Mutating a nanobody against a Leotiomycetes EthD domain-containing protein

Target sequence: MTFILTLLYPKGSKDFDLDYYLNTHMPMVTRAWQNPSDGLRKWQVVKLDPSTGYVTKCILTWDNQESVGKAFGGEDGKKILDDIPNFSETQPERHAGEVVGES

Starting nanobody sequence: EVQLVESGGGLVQPGGSLRLSCAASGFIFALYEYSWVRQAPGKGLEWIGRIYVSGNTAYNPSLKSLVTISRDNSKNTLYLQMNSLRAEDTATYYCARLNPPNLNAPPGDLNAFDYWGQGTTVTVSS

The predicted pose of the binder on its target:
């Protein structure tokens, strides 16, 4: 069943480096889990209104919950997570769940 | 249902070592951060350390030389290795999951947790 991982990056005292995120970090994610596929179908990065307290949202669409666990539990998961300080002062909130409806 | 279940407690002699386990179920273990916390009889809660999603750790400075926290994301299990145990290390040991909105709180903030295990009791005595 399709599984969504949403990452919400809180506003920090330093700006989120969106260029690094899109041009360096997310390509690492693509190579690790999407091409060749290891369960990640797509990612979408959303620029947020900072008045919400968050500056960036990333939506990761996965084949299933097991795929998420294997991805983040593996060697590439550590590499991807260790890269966060290069673009964000804050750690993202991680919200995960099954798709239970769609049009 | 979210569950954290500690095990591995028991009686150990002074100077001994013990590894505690915390088995997680009902959620994706790899996406969360955890702490070990202990409570000696008649005392308050004492933060031991935190393990981040990356596997990096932060420790209570007074315990840093005695403990090692690790995680095995493939087994959904958190570990606490304790060495050179003393009578003062007698306590109930808990694993606790950090609440996602509180991930950026100081690592020793005991109010940052949304789920706790039931605890496992370690007694250090001859």
């Amino acid at each position: 069943m399709t599984f969504i991982l949403t990452l919400l990056y809180p506003k920090g005292s330093k700006d989120f480096d969106l260029d690094y995120y899109l041009n360096t970090h997310m390509p690492m994610v693509t190579r690790a889990w999407q091409n060749p596929s290891d369960g990640l179908r797509k990612w979408q990065v959303v620029k947020l209104d900072p008045s919400t307290g968050y500056v960036t949202k990333c939506i990761l669409t996965w084949d299933n919950q097991e795929s998420v666990g294997k991805a983040f539990g593996g060697e590439d998961g550590k590499k991807i997570l260790d890269d966060i300080p290069n673009f964000s002062e804050t750690q993202p909130e991680r919200h995960a769940g099954e798709v239970v409806g769609e049009s | 249902e979210v569950q954290l279940v500690e095990s591995g407690g028991g009686l150990v002699q002074p100077g001994g070592s013990l590894r505690l386990s915390c088995a997680a179920s009902g959620f994706i273990f790899a996406l969360y951060e955890y702490s070990w916390v202990r409570q000696a009889p008649g005392k308050g809660l004492e933060w031991i350390g935190r393990i981040y999603v990356s596997g990096n750790t932060a420790y209570n400075p007074s315990l840093k030389s005695l403990v090692t926290i690790s995680r095995d994301n493939s087994k959904n299990t958190l570990y606490l290795q304790m060495n050179s145990l003393r009578a003062e290390d007698t306590a109930t040991y808990y694993c606790a999951r950090l609440n996602p909105p509180n991930l950026n709180a100081p690592p020793g903030d005991l109010n940052a947790f949304d789920y706790w295990g039931q605890g496992t009791t370690v007694t250090v005595s001859s």

The target is an EthD domain-containing protein from Leotiomycetes, possibly a single domain of it. The site includes a helical part, with target Gln65, Val68, Phe72, Lys78, Leu81 and Asp82, and strand residues Phe3 and Leu5. It also takes in a loop, Thr90 to Pro92, that leads into the strand carrying Glu93, Arg94 and His95.

The binder is a nanobody (VHH) with binding loops CDR1, CDR2 and CDR3. Numbering is sequential along each chain and follows no antibody scheme. All structures and binding outcomes here are computed, not measured. Each variant is made from and compared with the best design so far, called the reference, which at first is the starting nanobody.

Is Ile28→Leu, in CDR1, likely to make the binder stickier toward the target?

Result: No, binding is predicted to be about the same, and the reference stays. Ile28 rests against target Phe3, Gln65 and Val68, and leucine keeps those neighbours, which suggests that this patch accepts either branching pattern. Binder Ser54 also reaches target Leu81, and binder Asn56 forms a hydrogen bond to target Asp82, with no evident net benefit.

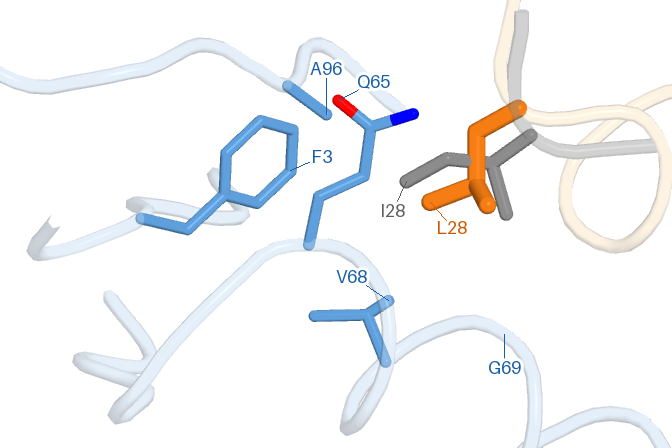
Ile28→Leu, with the old side chain in gray, the new one in orange, and target Phe3, Gln65, Val68, Gly69 and Ala96 in blue. In every panel, a dashed line is a polar contact in that particular model; the description keeps to bonds found in a majority of the models.

Is binding gained or reduced with Ser54→Glu, in CDR2?

Result: Neither; modelled binding is essentially unchanged, so serine is kept. Ser54 has a backbone hydrogen bond with target Lys78, whereas glutamate lies against target Gln91 instead. Binder Leu31 also loses touch with target Val68. The new contact may roughly offset what is given up.

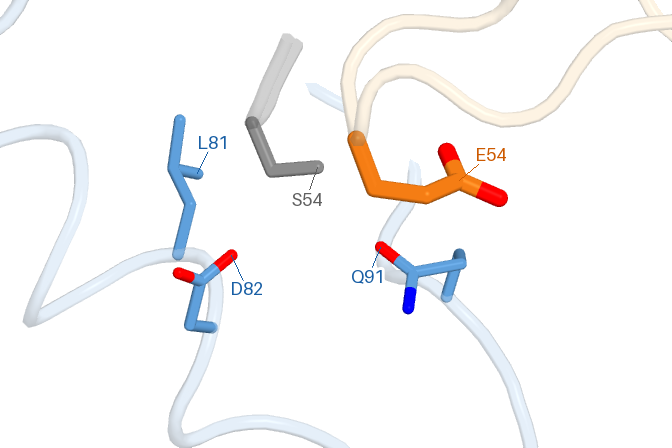
Ser54→Glu beside target Leu81, Asp82 and Gln91.

What does Pro101→His, in CDR3, do to binding?

Result: It leaves predicted binding about where it is, and the reference stands. Proline only grazes target Glu93, while histidine forms a hydrogen bond to it. Polar groups must give up bonds to water before they can pair, which may explain why the new bond brings no clear advantage.

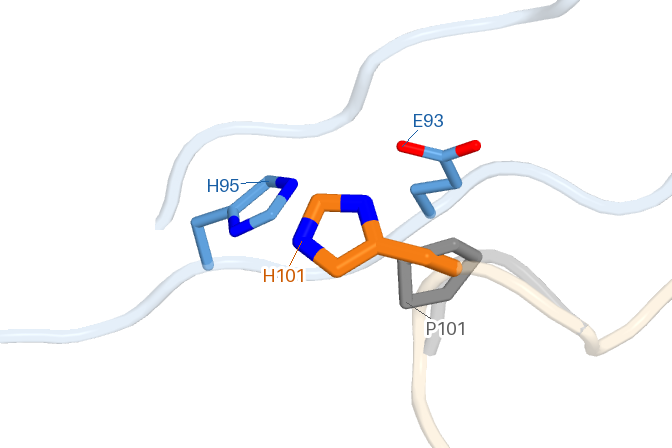
Pro101→His with target Glu93 and His95.

Is Leu31→Asp, in CDR1, likely to make the binder stickier?

Result: No, it is predicted to be far less sticky, and leucine stays. Leu31 nestles among target Leu5, Val68 and Phe72, all hydrophobic. With aspartate, the binder cannot be placed reliably on the target. A plausible reason is that a carboxylate is costly to bury among nonpolar side chains that offer its charge no partner.

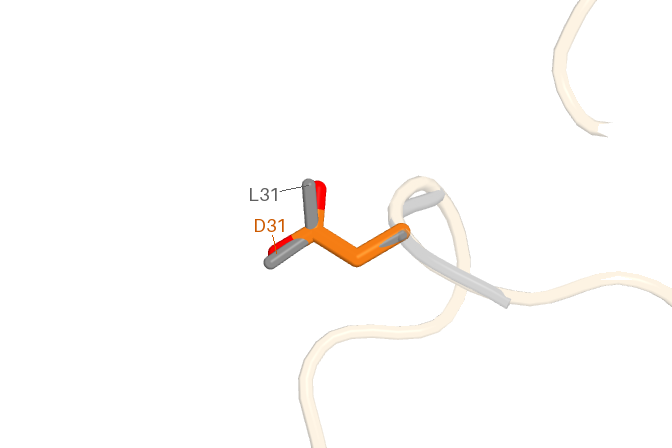
Leu31→Asp, with the old binder laid onto the new pose and no target residue near enough to draw.

Is binding gained or reduced with Pro100→Ile, in CDR3?

Result: Gained, according to the prediction, and this variant becomes the reference. Proline makes only glancing contact with target Glu93 and Arg94. Isoleucine settles against Glu93 and His95, although binder Ile28 loses contact with target Val68. Even polar residues have carbon surfaces, and the branched side chain probably covers those of this strand better than the compact proline ring does.

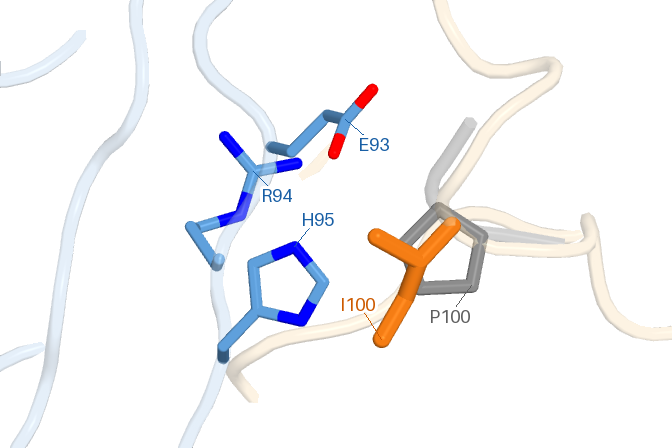
Pro100→Ile alongside target Glu93, Arg94 and His95.

What does Asn104→Thr, in CDR3, do to binding?

Result: It impairs predicted binding and is not carried forward. Asn104 lies against target Thr90 and Gln91 and forms a hydrogen bond to the Gln91 backbone. Threonine holds no lasting contact, perhaps because its hydroxyl lacks the reach of the amide. Elsewhere, target Val68 regains binder Ile28 but loses binder Leu31, and binder Ile100 parts from target Glu93.

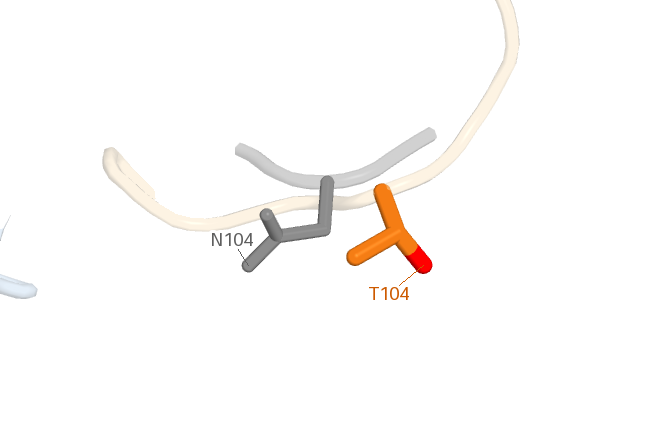
Asn104→Thr, with the old binder superimposed on the new pose and no target residue within drawing range.

Is Leu31→His, in CDR1, likely to make the binder stickier?

Result: No, it is expected to be much less sticky, so the reference holds. In the reference, Leu31 touches target Leu5, Val68 and Phe72 and has a backbone hydrogen bond with target Arg94. Histidine yields no trustworthy bound arrangement. Taken with aspartate, this suggests that the patch is poorly suited to polar side chains, even ones that need not carry a charge.

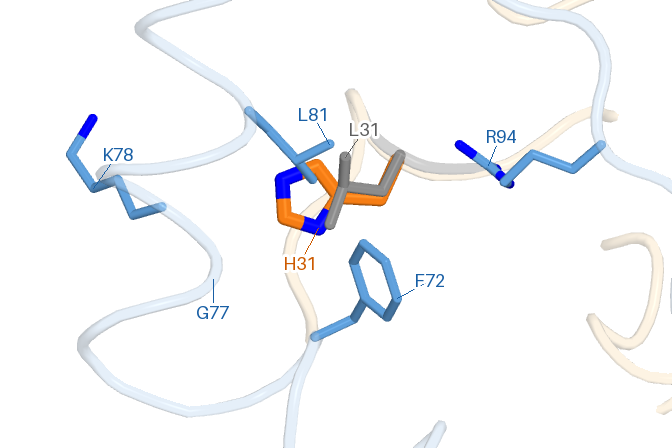
Leu31→His, with the old binder laid onto the new pose, near target Phe72, Gly77, Lys78, Leu81 and Arg94.

Is binding gained or reduced with Asn99→Gly, in CDR3?

Result: Gained in the model, and Gly99 joins Ile100 in the reference. Neither asparagine nor glycine touches the target consistently, so the contacts do not explain the improvement. Glycine permits backbone angles that are difficult for most residues and might help the loop settle, but that is conjecture.

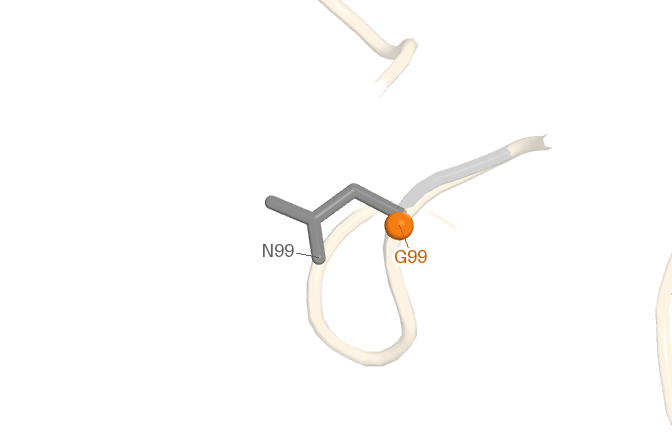
Asn99→Gly, with no target residue close enough to be shown.

What does Ile100→Pro do to binding, now that Gly99 sits beside it in CDR3?

Result: It impairs computed binding, so isoleucine is retained. Close contact with target Glu93 and His95 gives way to a light brush along Glu93, Arg94 and His95, while binder Ile28 recovers target Val68. This reversal shows that the predicted preference for isoleucine over proline holds with either asparagine or glycine next door.

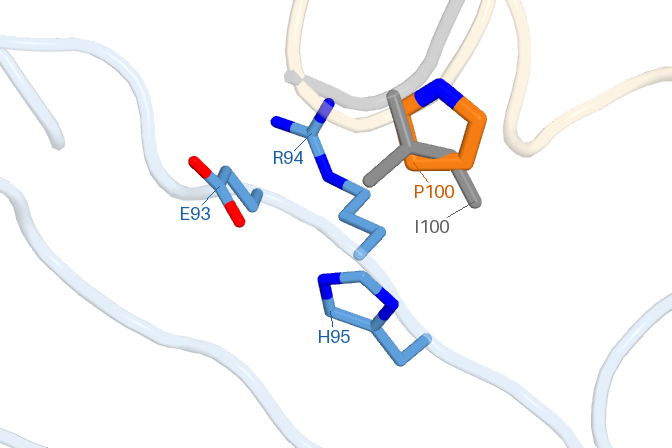
Ile100→Pro next to target Glu93, Arg94 and His95.

Is Ala30→Trp, in CDR1, likely to make the binder stickier?

Result: No, predicted stickiness is about the same, and alanine stays. Ala30 touches target Phe72, and the much larger tryptophan spreads over Val68 and Gly69 as well. However, binder Leu31 leaves target Leu5, Val68 and Phe72 for Ala96, while binder Ser54 picks up target Leu81. Tryptophan seems to displace its neighbour, exchanging one way of covering the hydrophobic patch for another.

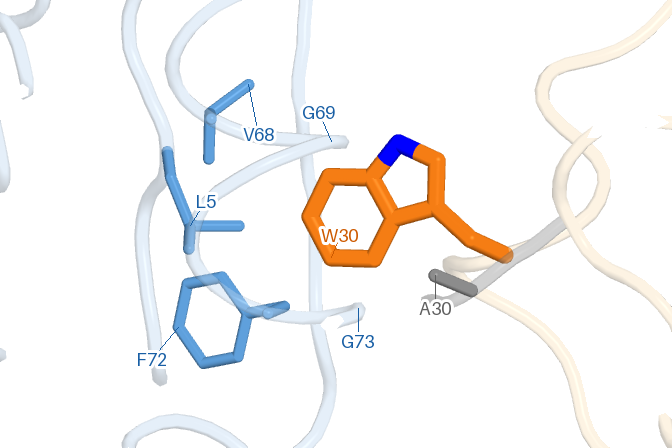
Ala30→Trp among target Leu5, Val68, Gly69, Phe72 and Gly73.

Is binding gained or reduced with Glu33→Asp, in CDR1?

Result: A gain is predicted, and Asp33 enters the reference alongside Gly99 and Ile100. Both acids form a salt bridge with target Arg94, so the contacts alone do not account for the difference. Aspartate is shorter by a methylene group and may hold the charge in place with less loss of side-chain freedom.

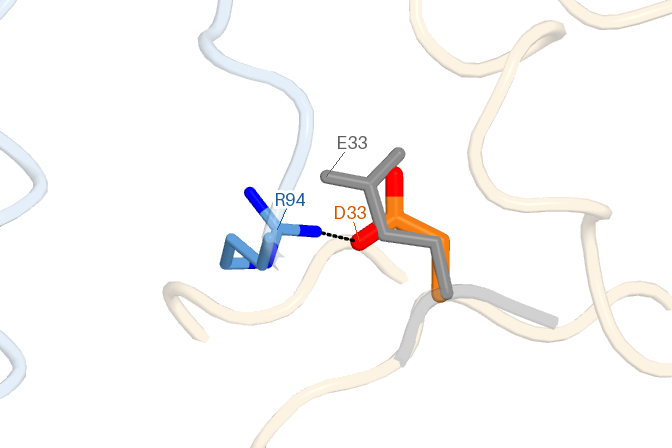
Glu33→Asp with target Arg94.

What does Asn104→Gln, in CDR3, do to binding?

Result: It severely impairs modelled binding and is dropped. Glutamine preserves the hydrogen bond to the backbone of target Gln91 but loses the snug fit against Thr90 and Gln91. The salt bridge between binder Asp33 and target Arg94 also disappears. The longer amide may keep its bond only by shifting the binder, at a cost elsewhere.

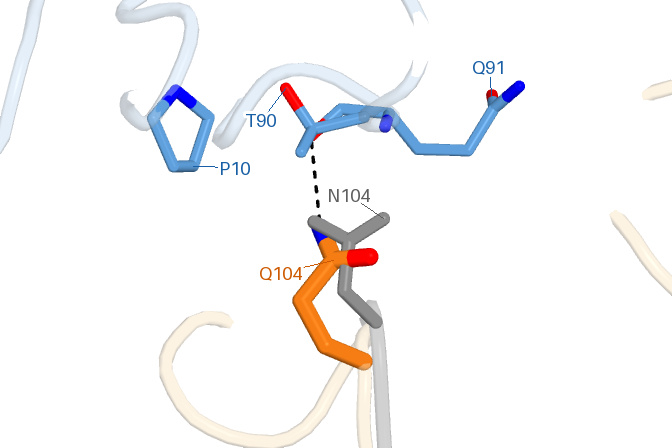
Asn104→Gln near target Pro10, Thr90 and Gln91.

Is Asn104→Gly, at the same CDR3 position, likely to make the binder stickier?

Result: No, it is predicted to be far less sticky, and Asn104 remains. Glycine keeps neither the contact with target Thr90 and Gln91 nor the hydrogen bond to the Gln91 backbone. Target Arg94 also loses its backbone hydrogen bond with binder Leu31 and its salt bridge with binder Asp33. Together with threonine and glutamine, this points to a need for both the amide and the length of asparagine.

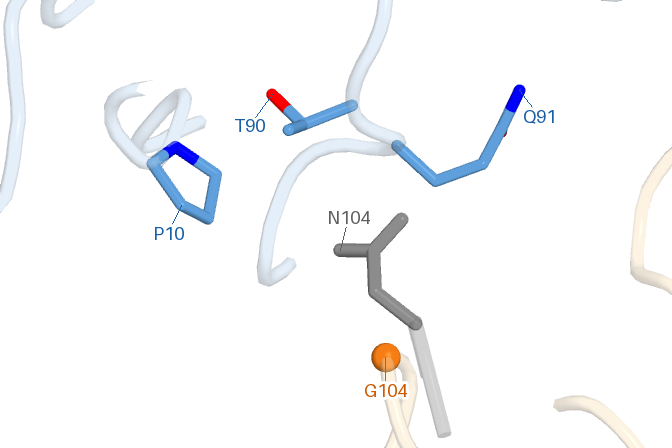
Asn104→Gly with target Pro10, Thr90 and Gln91.

Is binding gained or reduced with Asp33→Ile, in CDR1?

Result: Greatly reduced in the prediction, so aspartate is kept. Isoleucine cannot form the salt bridge with target Arg94 and finds no stable contact of its own. The backbone hydrogen bond between binder Leu31 and Arg94 goes too, though binder Leu103 now leans on target Glu93. A nonpolar side chain is probably a poor replacement for an acid facing this positive charge.

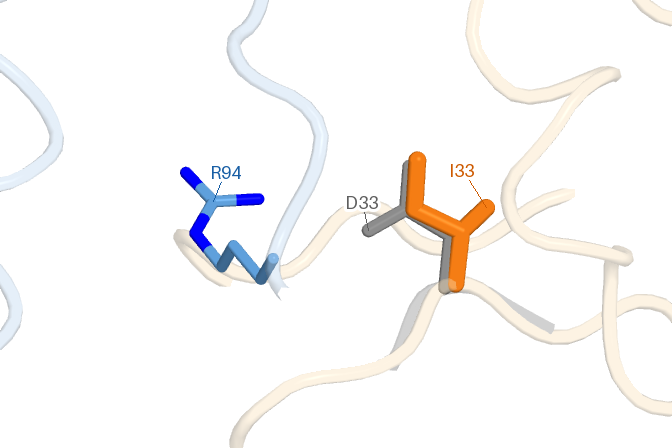
Asp33→Ile with target Arg94.

What does Ile100→Glu, in CDR3, do to binding?

Result: It sharply impairs predicted binding, and the reference is unchanged. Glutamate trades isoleucine's contacts with target Glu93 and His95 for contact with Arg94 and a hydrogen bond to its backbone. Meanwhile, Arg94 loses its links to binder Leu31 and Asp33. Repulsion from the nearby Glu93 and the loss of nonpolar cover on the strand may both contribute.

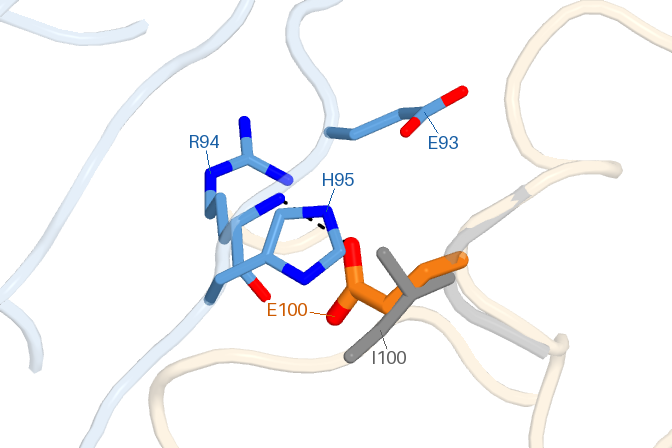
Ile100→Glu beside target Glu93, Arg94 and His95.

Is Leu103→Val, in CDR3, likely to make the binder stickier?

Result: Yes, it is predicted to be stickier, and Val103 is added to the reference. Leucine only skims target Pro92, Glu93 and Arg94, whereas valine sits against Gln91 and Glu93. The shorter side chain may let the loop fit more closely. The improvement comes even though target Arg94 loses its backbone hydrogen bond with binder Leu31 and its salt bridge with binder Asp33, so those losses alone are unlikely to explain the earlier setbacks.

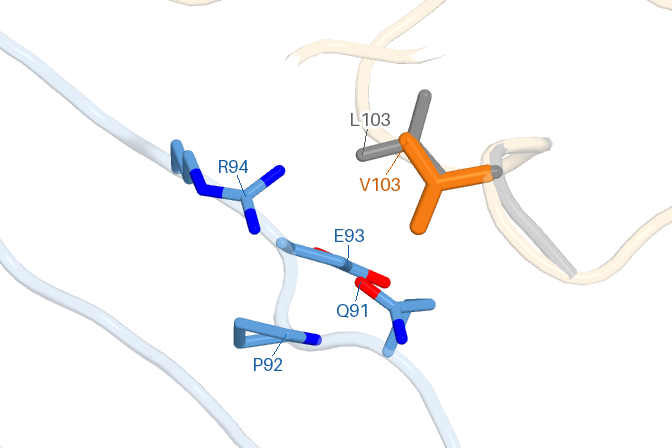
Leu103→Val alongside target Gln91, Pro92, Glu93 and Arg94.

Is binding gained or reduced with Ile28→Thr, in CDR1?

Result: Neither; computed binding is much the same, and isoleucine stays. Threonine exchanges contact with target Phe3, Gln65 and Val68 for a hydrogen bond to Gln65. Binder Ala30 leaves target Phe72, and binder Ser54 meets target Leu81 while losing its backbone hydrogen bond with Lys78. The mixed polar and nonpolar surroundings of position 28 appear to accommodate either kind of side chain.

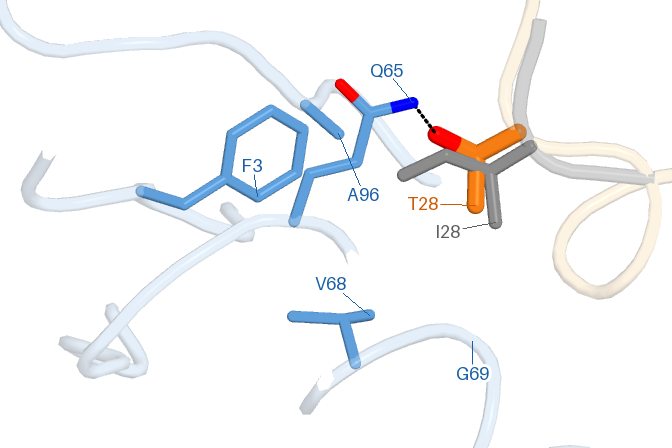
Ile28→Thr among target Phe3, Gln65, Val68, Gly69 and Ala96.

What does Pro101→Tyr, in CDR3, do to binding?

Result: It leaves predicted binding about unchanged, so proline is kept. Where proline just brushes target Glu93, tyrosine lies against Glu93 and His95. In exchange, binder Ile100 loses contact with target Glu93 and Arg94, and binder Val103 also parts from Glu93. The ring seems to compete with its neighbours for the same surface.

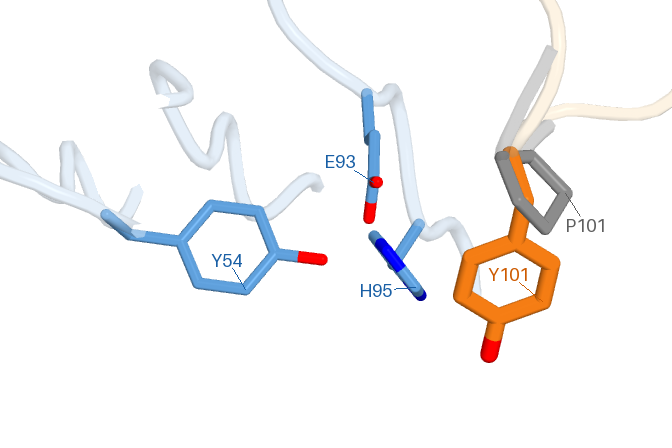
Pro101→Tyr with the target's Tyr54, Glu93 and His95.

The best design overall carries Glu33→Asp + Asn99→Gly + Pro100→Ile + Leu103→Val. It is predicted to bind far better than the starting nanobody, and its interface is modelled with confidence.

Final sequence: EVQLVESGGGLVQPGGSLRLSCAASGFIFALYDYSWVRQAPGKGLEWIGRIYVSGNTAYNPSLKSLVTISRDNSKNTLYLQMNSLRAEDTATYYCARLGIPNVNAPPGDLNAFDYWGQGTTVTVSS

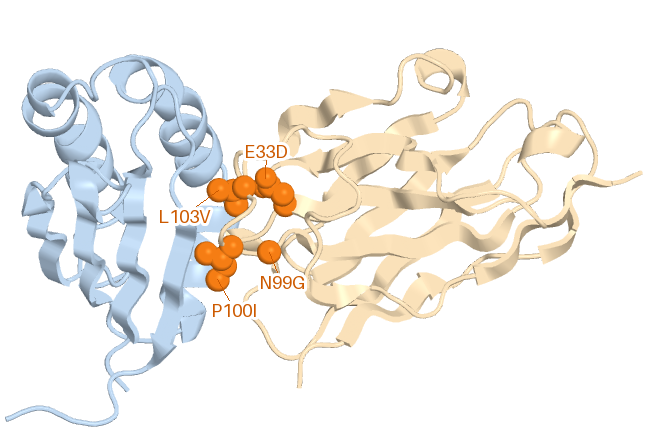
The whole final complex, with the target in pale blue, the binder in pale orange, and side chains that differ from the start as orange spheres.

Against this target, the predictions favor a binder that covers both the hydrophobic patch and the stretch from Thr90 to His95. For the patch, they favor leucine at binder position 31, against target Leu5, Val68 and Phe72, with binder Ile28 and Ala30 alongside. For the stretch, they favor branched nonpolar side chains in CDR3, Ile100 and Val103, together with Asn104, whose short amide reaches the backbone of target Gln91.

They also favor binder Gly99, for reasons the contacts do not reveal, and aspartate at position 33, although its salt bridge is absent from the final model. Binder Ser54 has a backbone hydrogen bond with target Lys78. Binder Val53 meets target Leu81 and Arg94, binder Asn56 bonds to target Asp82, and framework Asn73 touches target Gly73, but no variant tests these last positions.

The predictions argue against polar or charged residues at binder position 31, isoleucine at 33, proline or glutamate at 100, and every replacement tried for Asn104. Positions 28, 30, 54 and 101 tolerate the mutations tried without benefiting from them. Large aromatic rings at 30 and 101 appear mainly to take surface from their neighbours, so the modelled interface favors side chains that fit together over added bulk.